Interviewer: The target is a DUF7344 domain-containing protein from Haloplanus: MDAVFGVLSDARRRRTIRILQTREGSISVPALAETLAAREPGDPDPDRLVVSLQHVHLPKLETTGIVEYTSDRSGVQYGGGPLVERLLEQV

The starting nanobody, numbered sequentially along its chain, is: QVQLVETGGGLVQPGGSLRLSCTASGFTFEIDFSTWYRQAPGKQRELVAVIVFEDGRTNYTDSVRGRFTISRDNTKNMVYLQMNSLKPEDTAVYYCNVGESSSWGQGTQVTVSS

Folding the sequences together gives this model.
């Protein structure tokens, strides 16, 4: 419970989850970064977003079971369940 | 504005070592990771090393793994790149960055030549 709340406290991670929830399959990390860059204020650099996703955000999301990497680890998809979805509705 | 200053570059022989330093200032947000990049003449800037501040985890591009070490000094707000067993292909301008900053410093030149 507490780990899931901590992971969901970051706006970038919440936006990532919502993007993944709306897809029927995986997305590459660079494509996810482009999608996030297009939706975030400040027009962040997608290449810098790839670094933060790969090393900060996606590891936290994977550890809690909210996202899953593809077998070759080049992409990610939503892996969360009912608890995660209920918590996202509160924010 | 994020301001980045890289120091410690120089001319060394193959097999030599250098330690690069990075000072970052002027940021208005918490910094959760730091990076080193390099850019050789005629090439794109490439990621070399990452350090994640929360747990100390590091990662490196394959060509430098085992030879380079990124580290951080929280008390001095400094990030370092220790470069050992240098090769001519490591010749480049090296840049640090912090978090998702889009600002860049002037970099520090590393030249490895016999």
């Amino acid at each position: 419970m507490d780990a899931v709340f901590g992971v969901l406290s970051d706006a970038r991670r919440r936006r990532t989850i919502r993007i993944l929830q709306t897809r029927e399959g995986s997305i590459s990390v660079p494509a996810l970064a482009e999608t996030l860059a297009a939706r975030e204020p400040g027009d962040p650099d997608p290449d810098r977003l790839v670094v933060s996703l790969q090393h900060v955000h996606l590891p936290k999301l994977e550890t809690t079971g909210i996202v899953e990497y593809t077998s070759d680890r080049s992409g990610v998809q939503y892996g969360g369940g009912p608890l995660v979805e209920r918590l996202l509705e509160q924010v | 504005q994020v301001q980045l200053v890289e120091t410690g570059g120089g001319l060394v022989q193959p097999g030599g070592s250098l330690r690069l330093s990075c000072t970052a200032s002027g940021f208005t947000f918490e910094i959760d990771f730091s990076t080193w990049y390099r850019q050789a003449p005629g090439k794109q800037r490439e990621l070399v090393a990452v350090i994640v501040f929360e747990d100390g985890r590091t990662n490196y591009t394959d060509s430098v793994r085992g030879r380079f070490t990124i580290s951080r000094d929280n008390t001095k707000n400094m990030v370092y790149l220790q470069m050992n067993s240098l090769k001519p292909e490591d010749t480049a301008v090296y840049y640090c960055n912090v978090g998702e900053s889009s600002s860049w410093g002037q970099g520090t030149q590393v030249t490895v030549s016999s």

Designer: Every structure and binding effect here is a computed prediction, and none of these binders has been made or tested.

Interviewer: In the first trial, does F33→R in CDR1 weaken the binder's hold?

Designer: Yes, the predicted hold is weaker. The binder's F33 rests against the target's helical residues V51, S52 and V56, whereas the arginine variant finds no reliable binding position. A charge probably suits this largely nonpolar patch poorly.

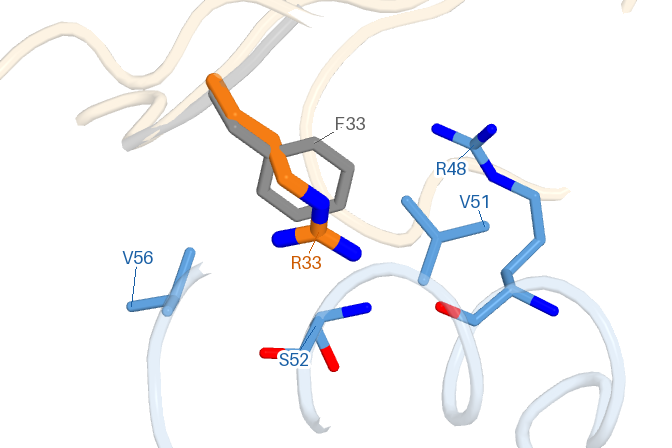
F33→R is overlaid on the earlier pose near target R48, V51, S52 and V56, with the old side chain gray, the new one orange and target residues blue. The close-ups each come from a single predicted structure, whose polar contacts are dashed; the text counts only contacts that most of the models share.

Interviewer: Should E100→T in CDR3 be kept?

Designer: Yes, it is predicted to boost binding, and it enters the working design. Glutamate forms a salt bridge with target R12 and a hydrogen bond with target S52. Threonine gives these up, nestles against the target's P44, R48 and L49, and makes a backbone hydrogen bond to its D45. That close fit seems worth more than the charge pair.

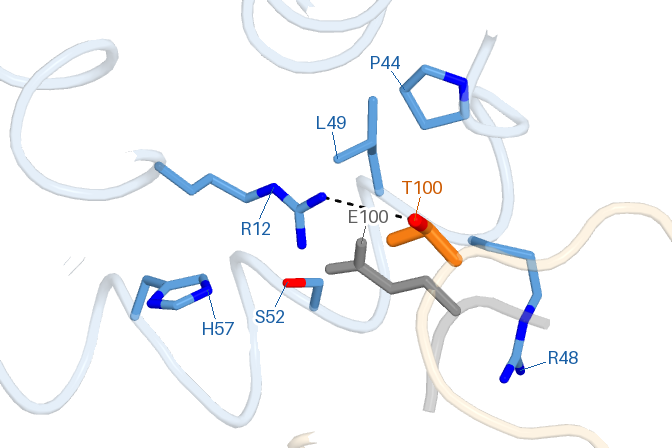
E100→T is shown with target R12, P44, R48, L49 and S52.

Interviewer: Is S101→T with S102→K, also in CDR3, a gain-of-binding variant?

Designer: Yes, the predicted gain is large, and both substitutions join the working design. Binder position 101 only grazes the target either way. K102 keeps serine's contact with target D45 and adds a salt bridge to D43 in the same acidic loop. Binder E54 also pairs with target R13. Lysine looks well matched, but neither substitution is tested alone.

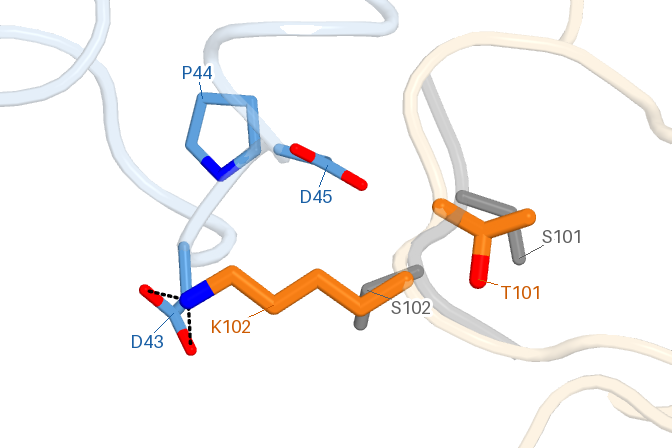
S102→K and S101→T are shown with target D43, P44 and D45.

Interviewer: In what direction, if any, does K102→R move binding?

Designer: Predicted binding stays about level, so lysine remains. Arginine preserves the salt bridge to target D43 and adds hydrogen bonds to the backbone of target D43 and P44. These bring no clear benefit, perhaps because they merely replace bonds to water.

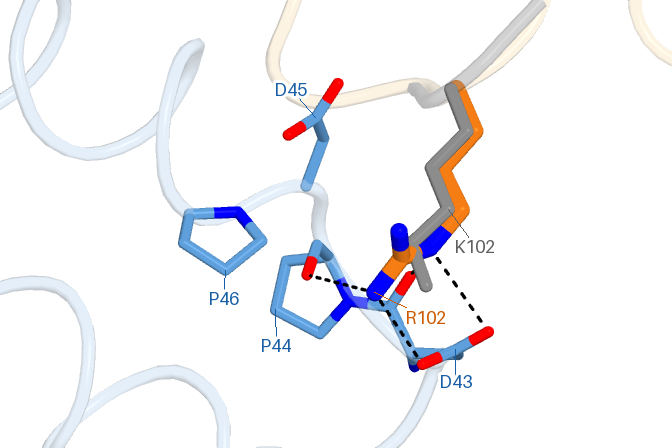
K102→R is shown with target D43, P44, D45 and P46.

Interviewer: Is binding worse or better with F29→Y and E30→K in CDR1, plus V52→N and G56→D in CDR2?

Designer: Better, by prediction, and all four enter the working design. The binder's Y29 and D56 make no lasting target contact. Its K30 pairs with target D10, where glutamate had no steady partner. Its N52 keeps valine's contact with target V56 and adds a hydrogen bond to the backbone of target H55.

Binder D32, previously uncomfortably close to target D10, now forms a salt bridge with the target's R12 and hydrogen bonds with its S52 and H57. Binder D55 and R57 lose their bonds to target K60 and H55, respectively. The new polar network may explain the gain, though the credit belongs to the group.

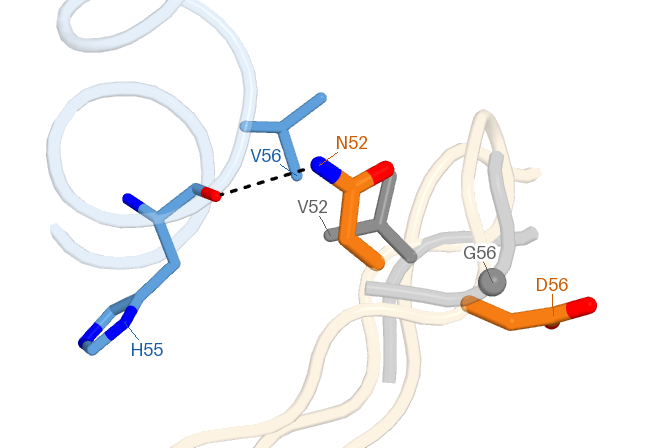
V52→N and G56→D are shown with target H55 and V56.

Interviewer: Does F33→L loosen the hold?

Designer: No, the predicted hold is about the same, and F33 stays. Leucine still touches target V51 and S52, though not R48 or V56. Binder T35 lets go of target R48, while binder Y37 and W104 settle against it. A smaller nonpolar side chain apparently suffices.

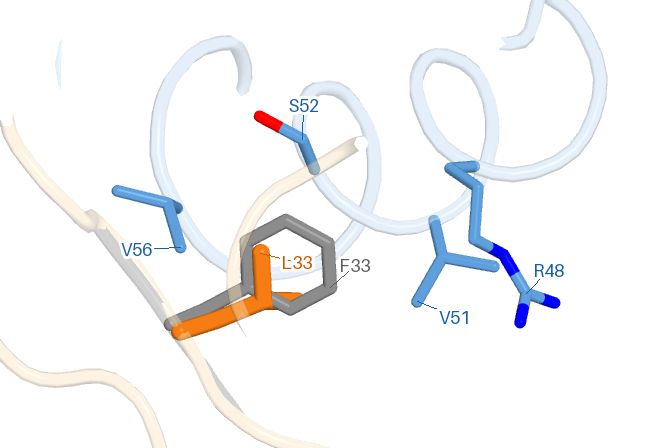
F33→L is shown with target R48, V51, S52 and V56.

Interviewer: Should F33→E, N52→V, E54→W and T100→F be adopted together?

Designer: No, they are predicted to undermine binding severely, and no dependable complex emerges. They put a charge against the target's nonpolar patch, remove the side chain bonded to target H55, abolish binder E54's salt bridges to target R13 and K60, and enlarge the snug T100. Any of these could contribute.

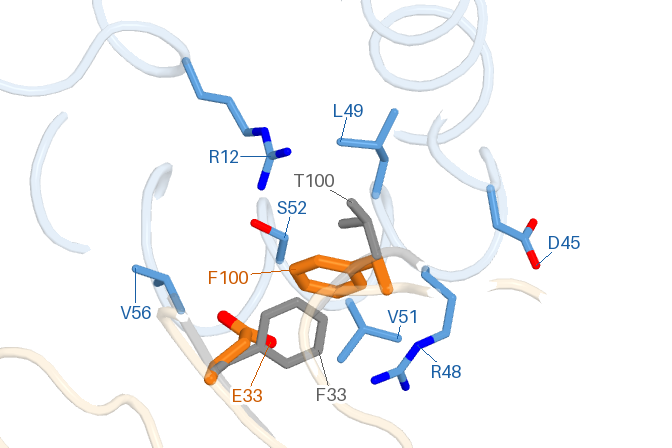
T100→F and F33→E are overlaid on the earlier pose near target R48, L49, V51, S52 and V56.

Interviewer: Does combining V50→S, E54→P, N97→S and T101→D give a gain of binding?

Designer: No, it gives a large predicted loss, with no trustworthy pose. In the working design, binder V50 lies against target V51 and H55, and binder N97 holds target R48. Serine offers less surface at both positions, proline cannot replace glutamate's salt bridges, and aspartate adds negative charge near target D45. Their separate effects are unknown.

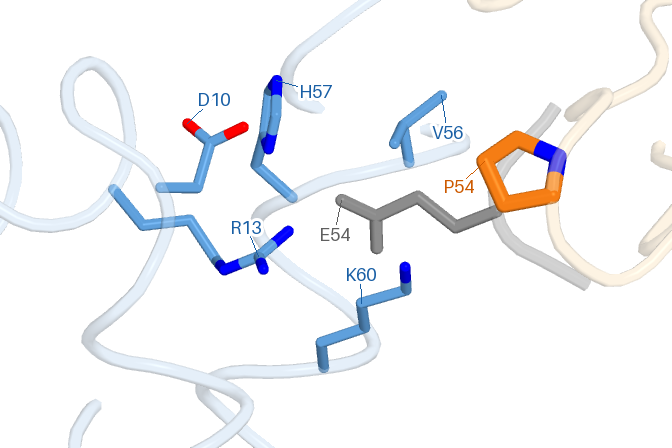
E54→P is shown with target D10, R13, V56, H57 and K60.

Interviewer: Which way do T35→R and T100→H move binding?

Designer: Sharply downward in the prediction, which leaves the binder's placement uncertain. Both threonines touch target R48, and binder T35 hydrogen-bonds to it. An arginine there would bring like charges together, while histidine may fit poorly beside target P44 and L49. Either could be responsible.

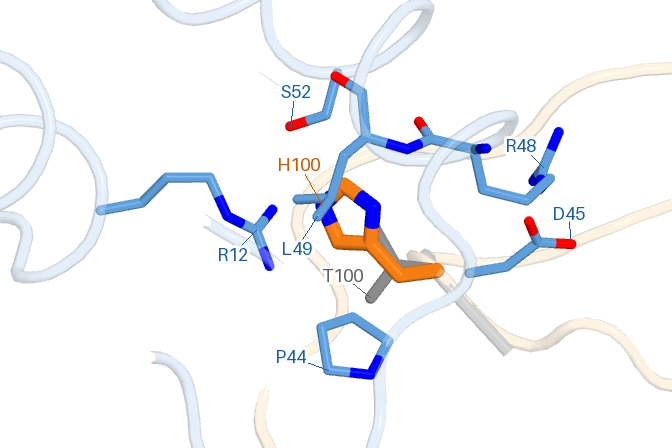
T100→H is overlaid on the earlier pose near target P44, D45, R48 and L49.

Interviewer: Is binding worse or better with V50→F and E54→F in CDR2?

Designer: It is predicted to be much worse. Binder F50 keeps valine's contacts and also reaches target V56, but F54 has no stable partner, so the salt bridges to target R13 and K60 vanish. The binder's N52 and N59 also lose their hold on target H55. Lost charge pairing and crowding are both plausible causes.

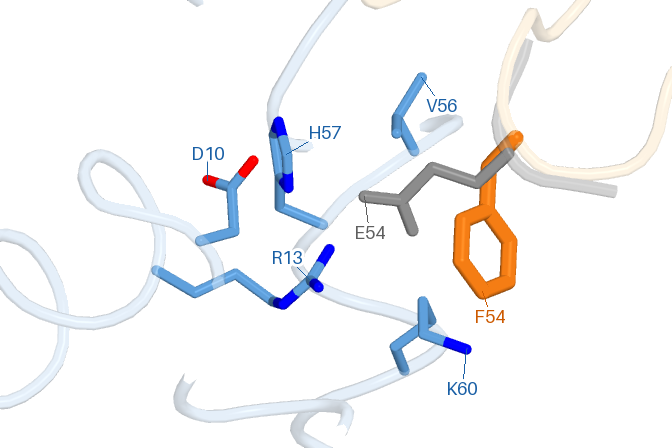
E54→F is shown with target D10, R13, V56, H57 and K60.

Interviewer: Does N52→I reduce the binder's grip?

Designer: Yes, the predicted grip is far weaker. Isoleucine touches target H55 and V56, but its side chain cannot hydrogen-bond to the H55 backbone. Binder R57 makes such a bond instead, yet binder K30 loses target D10, and binder D32 loses target R12 and S52. Those links were also absent with the original valine, so asparagine may help align CDR1 with its partners.

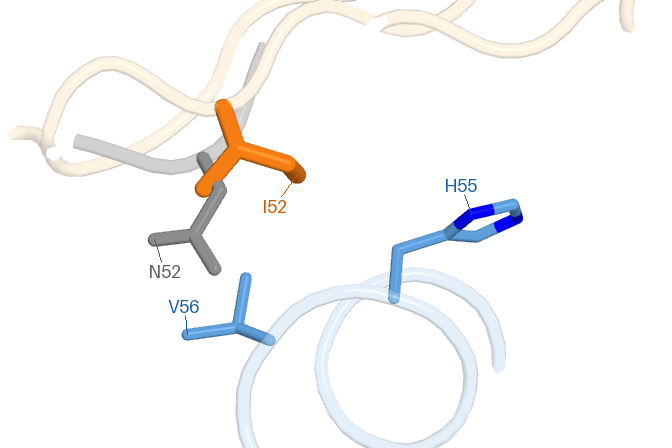
N52→I is shown with target H55 and V56.

Interviewer: Should the CDR3 set N97→S, V98→I, T100→Y and K102→R be kept?

Designer: No, it is expected to weaken binding. Binder S97 still hydrogen-bonds to target R48 but no longer lies against it, I98 loses valine's faint contact, and R102 remains paired with target D43. Binder Y100 retains threonine's contacts and adds hydrogen bonds to target R12 and S52. Meanwhile, binder D32 loses target S52 and binder T35 loses target R48. Tyrosine may be competing with D32, though the contacts do not settle the cause.

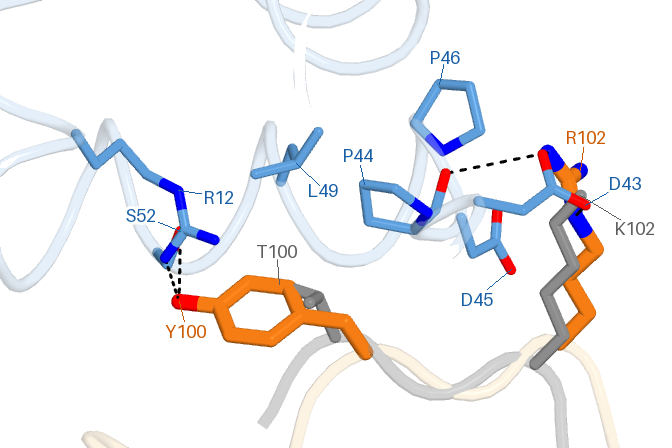
T100→Y and K102→R are shown with target R12, D43, P44, D45, L49 and S52.

Interviewer: Would you call F33→P with N59→R a gain-of-binding variant?

Designer: No, it is predicted to lose binding badly, and it has no convincing pose. Proline removes the ring covering target V51 and V56 and may distort the binder's backbone. Arginine puts a long, charged side chain where binder N59 meets target H55. The trial cannot separate these effects.

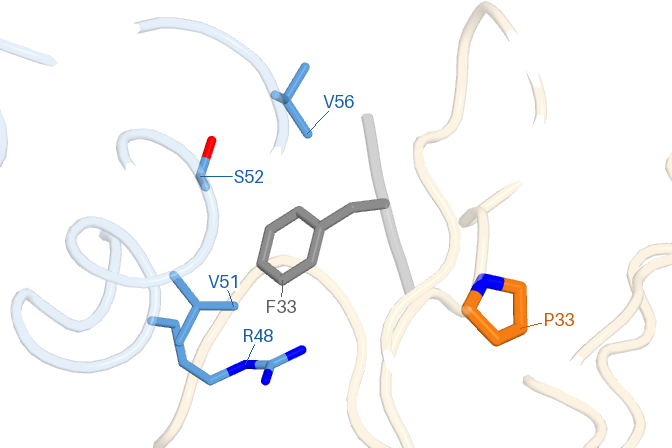
F33→P is overlaid on the earlier pose near target R48, V51, S52 and V56.

Interviewer: Where does D32→Y in CDR1 take binding?

Designer: Steeply downward, by prediction. Aspartate links the target's R12, S52 and H57, whereas tyrosine makes no sustained contact. The binder shifts, and its K30 salt bridge to target D10 and N97 hydrogen bond to target R48 both break. This lone substitution suggests that the small acidic side chain anchors the surrounding interface.

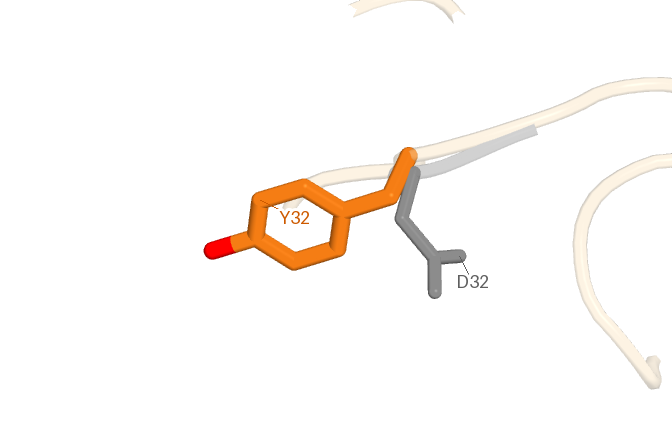
D32→Y is shown with the old binder overlaid on the new pose, with no target residue near enough to draw.

Interviewer: Is binding worse or better with F33→W and T35→D?

Designer: Far worse in the model, with no well-defined complex. Binder F33 and T35 both touch target R48. Aspartate could in principle pair with that arginine, but it may be costly to bury, and tryptophan may be too large against the target helix. Neither explanation is tested separately.

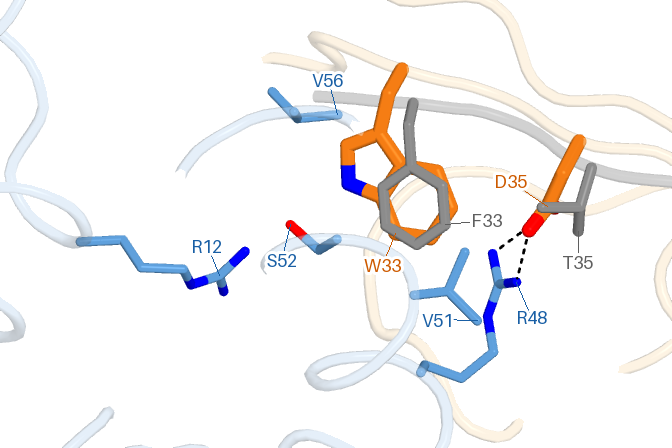
F33→W and T35→D are shown with target R12, R48, V51, S52 and V56.

Interviewer: Does F33→L with K102→Y reduce the hold?

Designer: No, the predicted hold is essentially unchanged, so the working design stands. Leucine covers target V51, S52 and V56. Tyrosine gives up the salt bridge to target D43 but lies along the target loop from D43 to P46. Since F33→L alone is about neutral, this broader contact seems able to replace the charge pair.

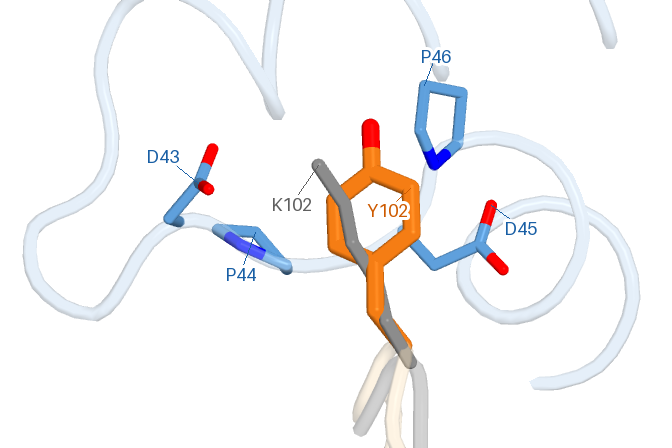
K102→Y is shown with target D43, P44, D45 and P46.

Interviewer: Which design is best overall, and what does this target want?

Designer: The working design from the fifth trial, carrying F29→Y, E30→K, V52→N, G56→D, E100→T, S101→T and S102→K. It has a confidently modelled interface and is predicted to bind far better than the start.

Its sequence is: QVQLVETGGGLVQPGGSLRLSCTASGFTYKIDFSTWYRQAPGKQRELVAVINFEDDRTNYTDSVRGRFTISRDNTKNMVYLQMNSLKPEDTAVYYCNVGTTKSWGQGTQVTVSS

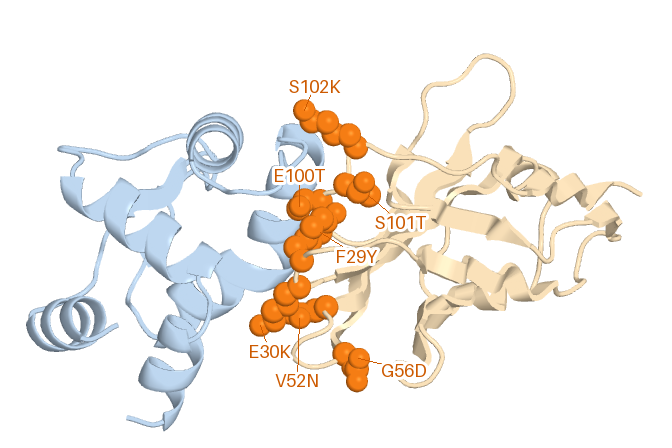
The final complex shows the target in pale blue and the binder in pale orange, with side chains that differ from the start as orange spheres.

Designer: The predictions favor a nonpolar center with well-placed polar partners around it. On the binder, position 33 suits phenylalanine or leucine against target V51, with V50 alongside. Position 100 suits a compact threonine beside target P44 and L49, while binder T35, Y37, N97 and G99 surround target R48.

The clearest polar preferences are binder D32, facing the target's R12, S52 and H57, and binder N52, bonded to the backbone of target H55. Binder K30 pairs with target D10, and binder E54 with target R13 and K60, though neither is tested alone. Binder position 102 accepts lysine, arginine or tyrosine along the acidic loop.

The predictions argue against arginine at binder position 33, tyrosine at 32 and isoleucine at 52. Less certainly, since the evidence comes from combinations, they discourage charge at 35, rings at 100, and replacing V50 or E54. Added contacts offer little when they come at the expense of the polar network already in place.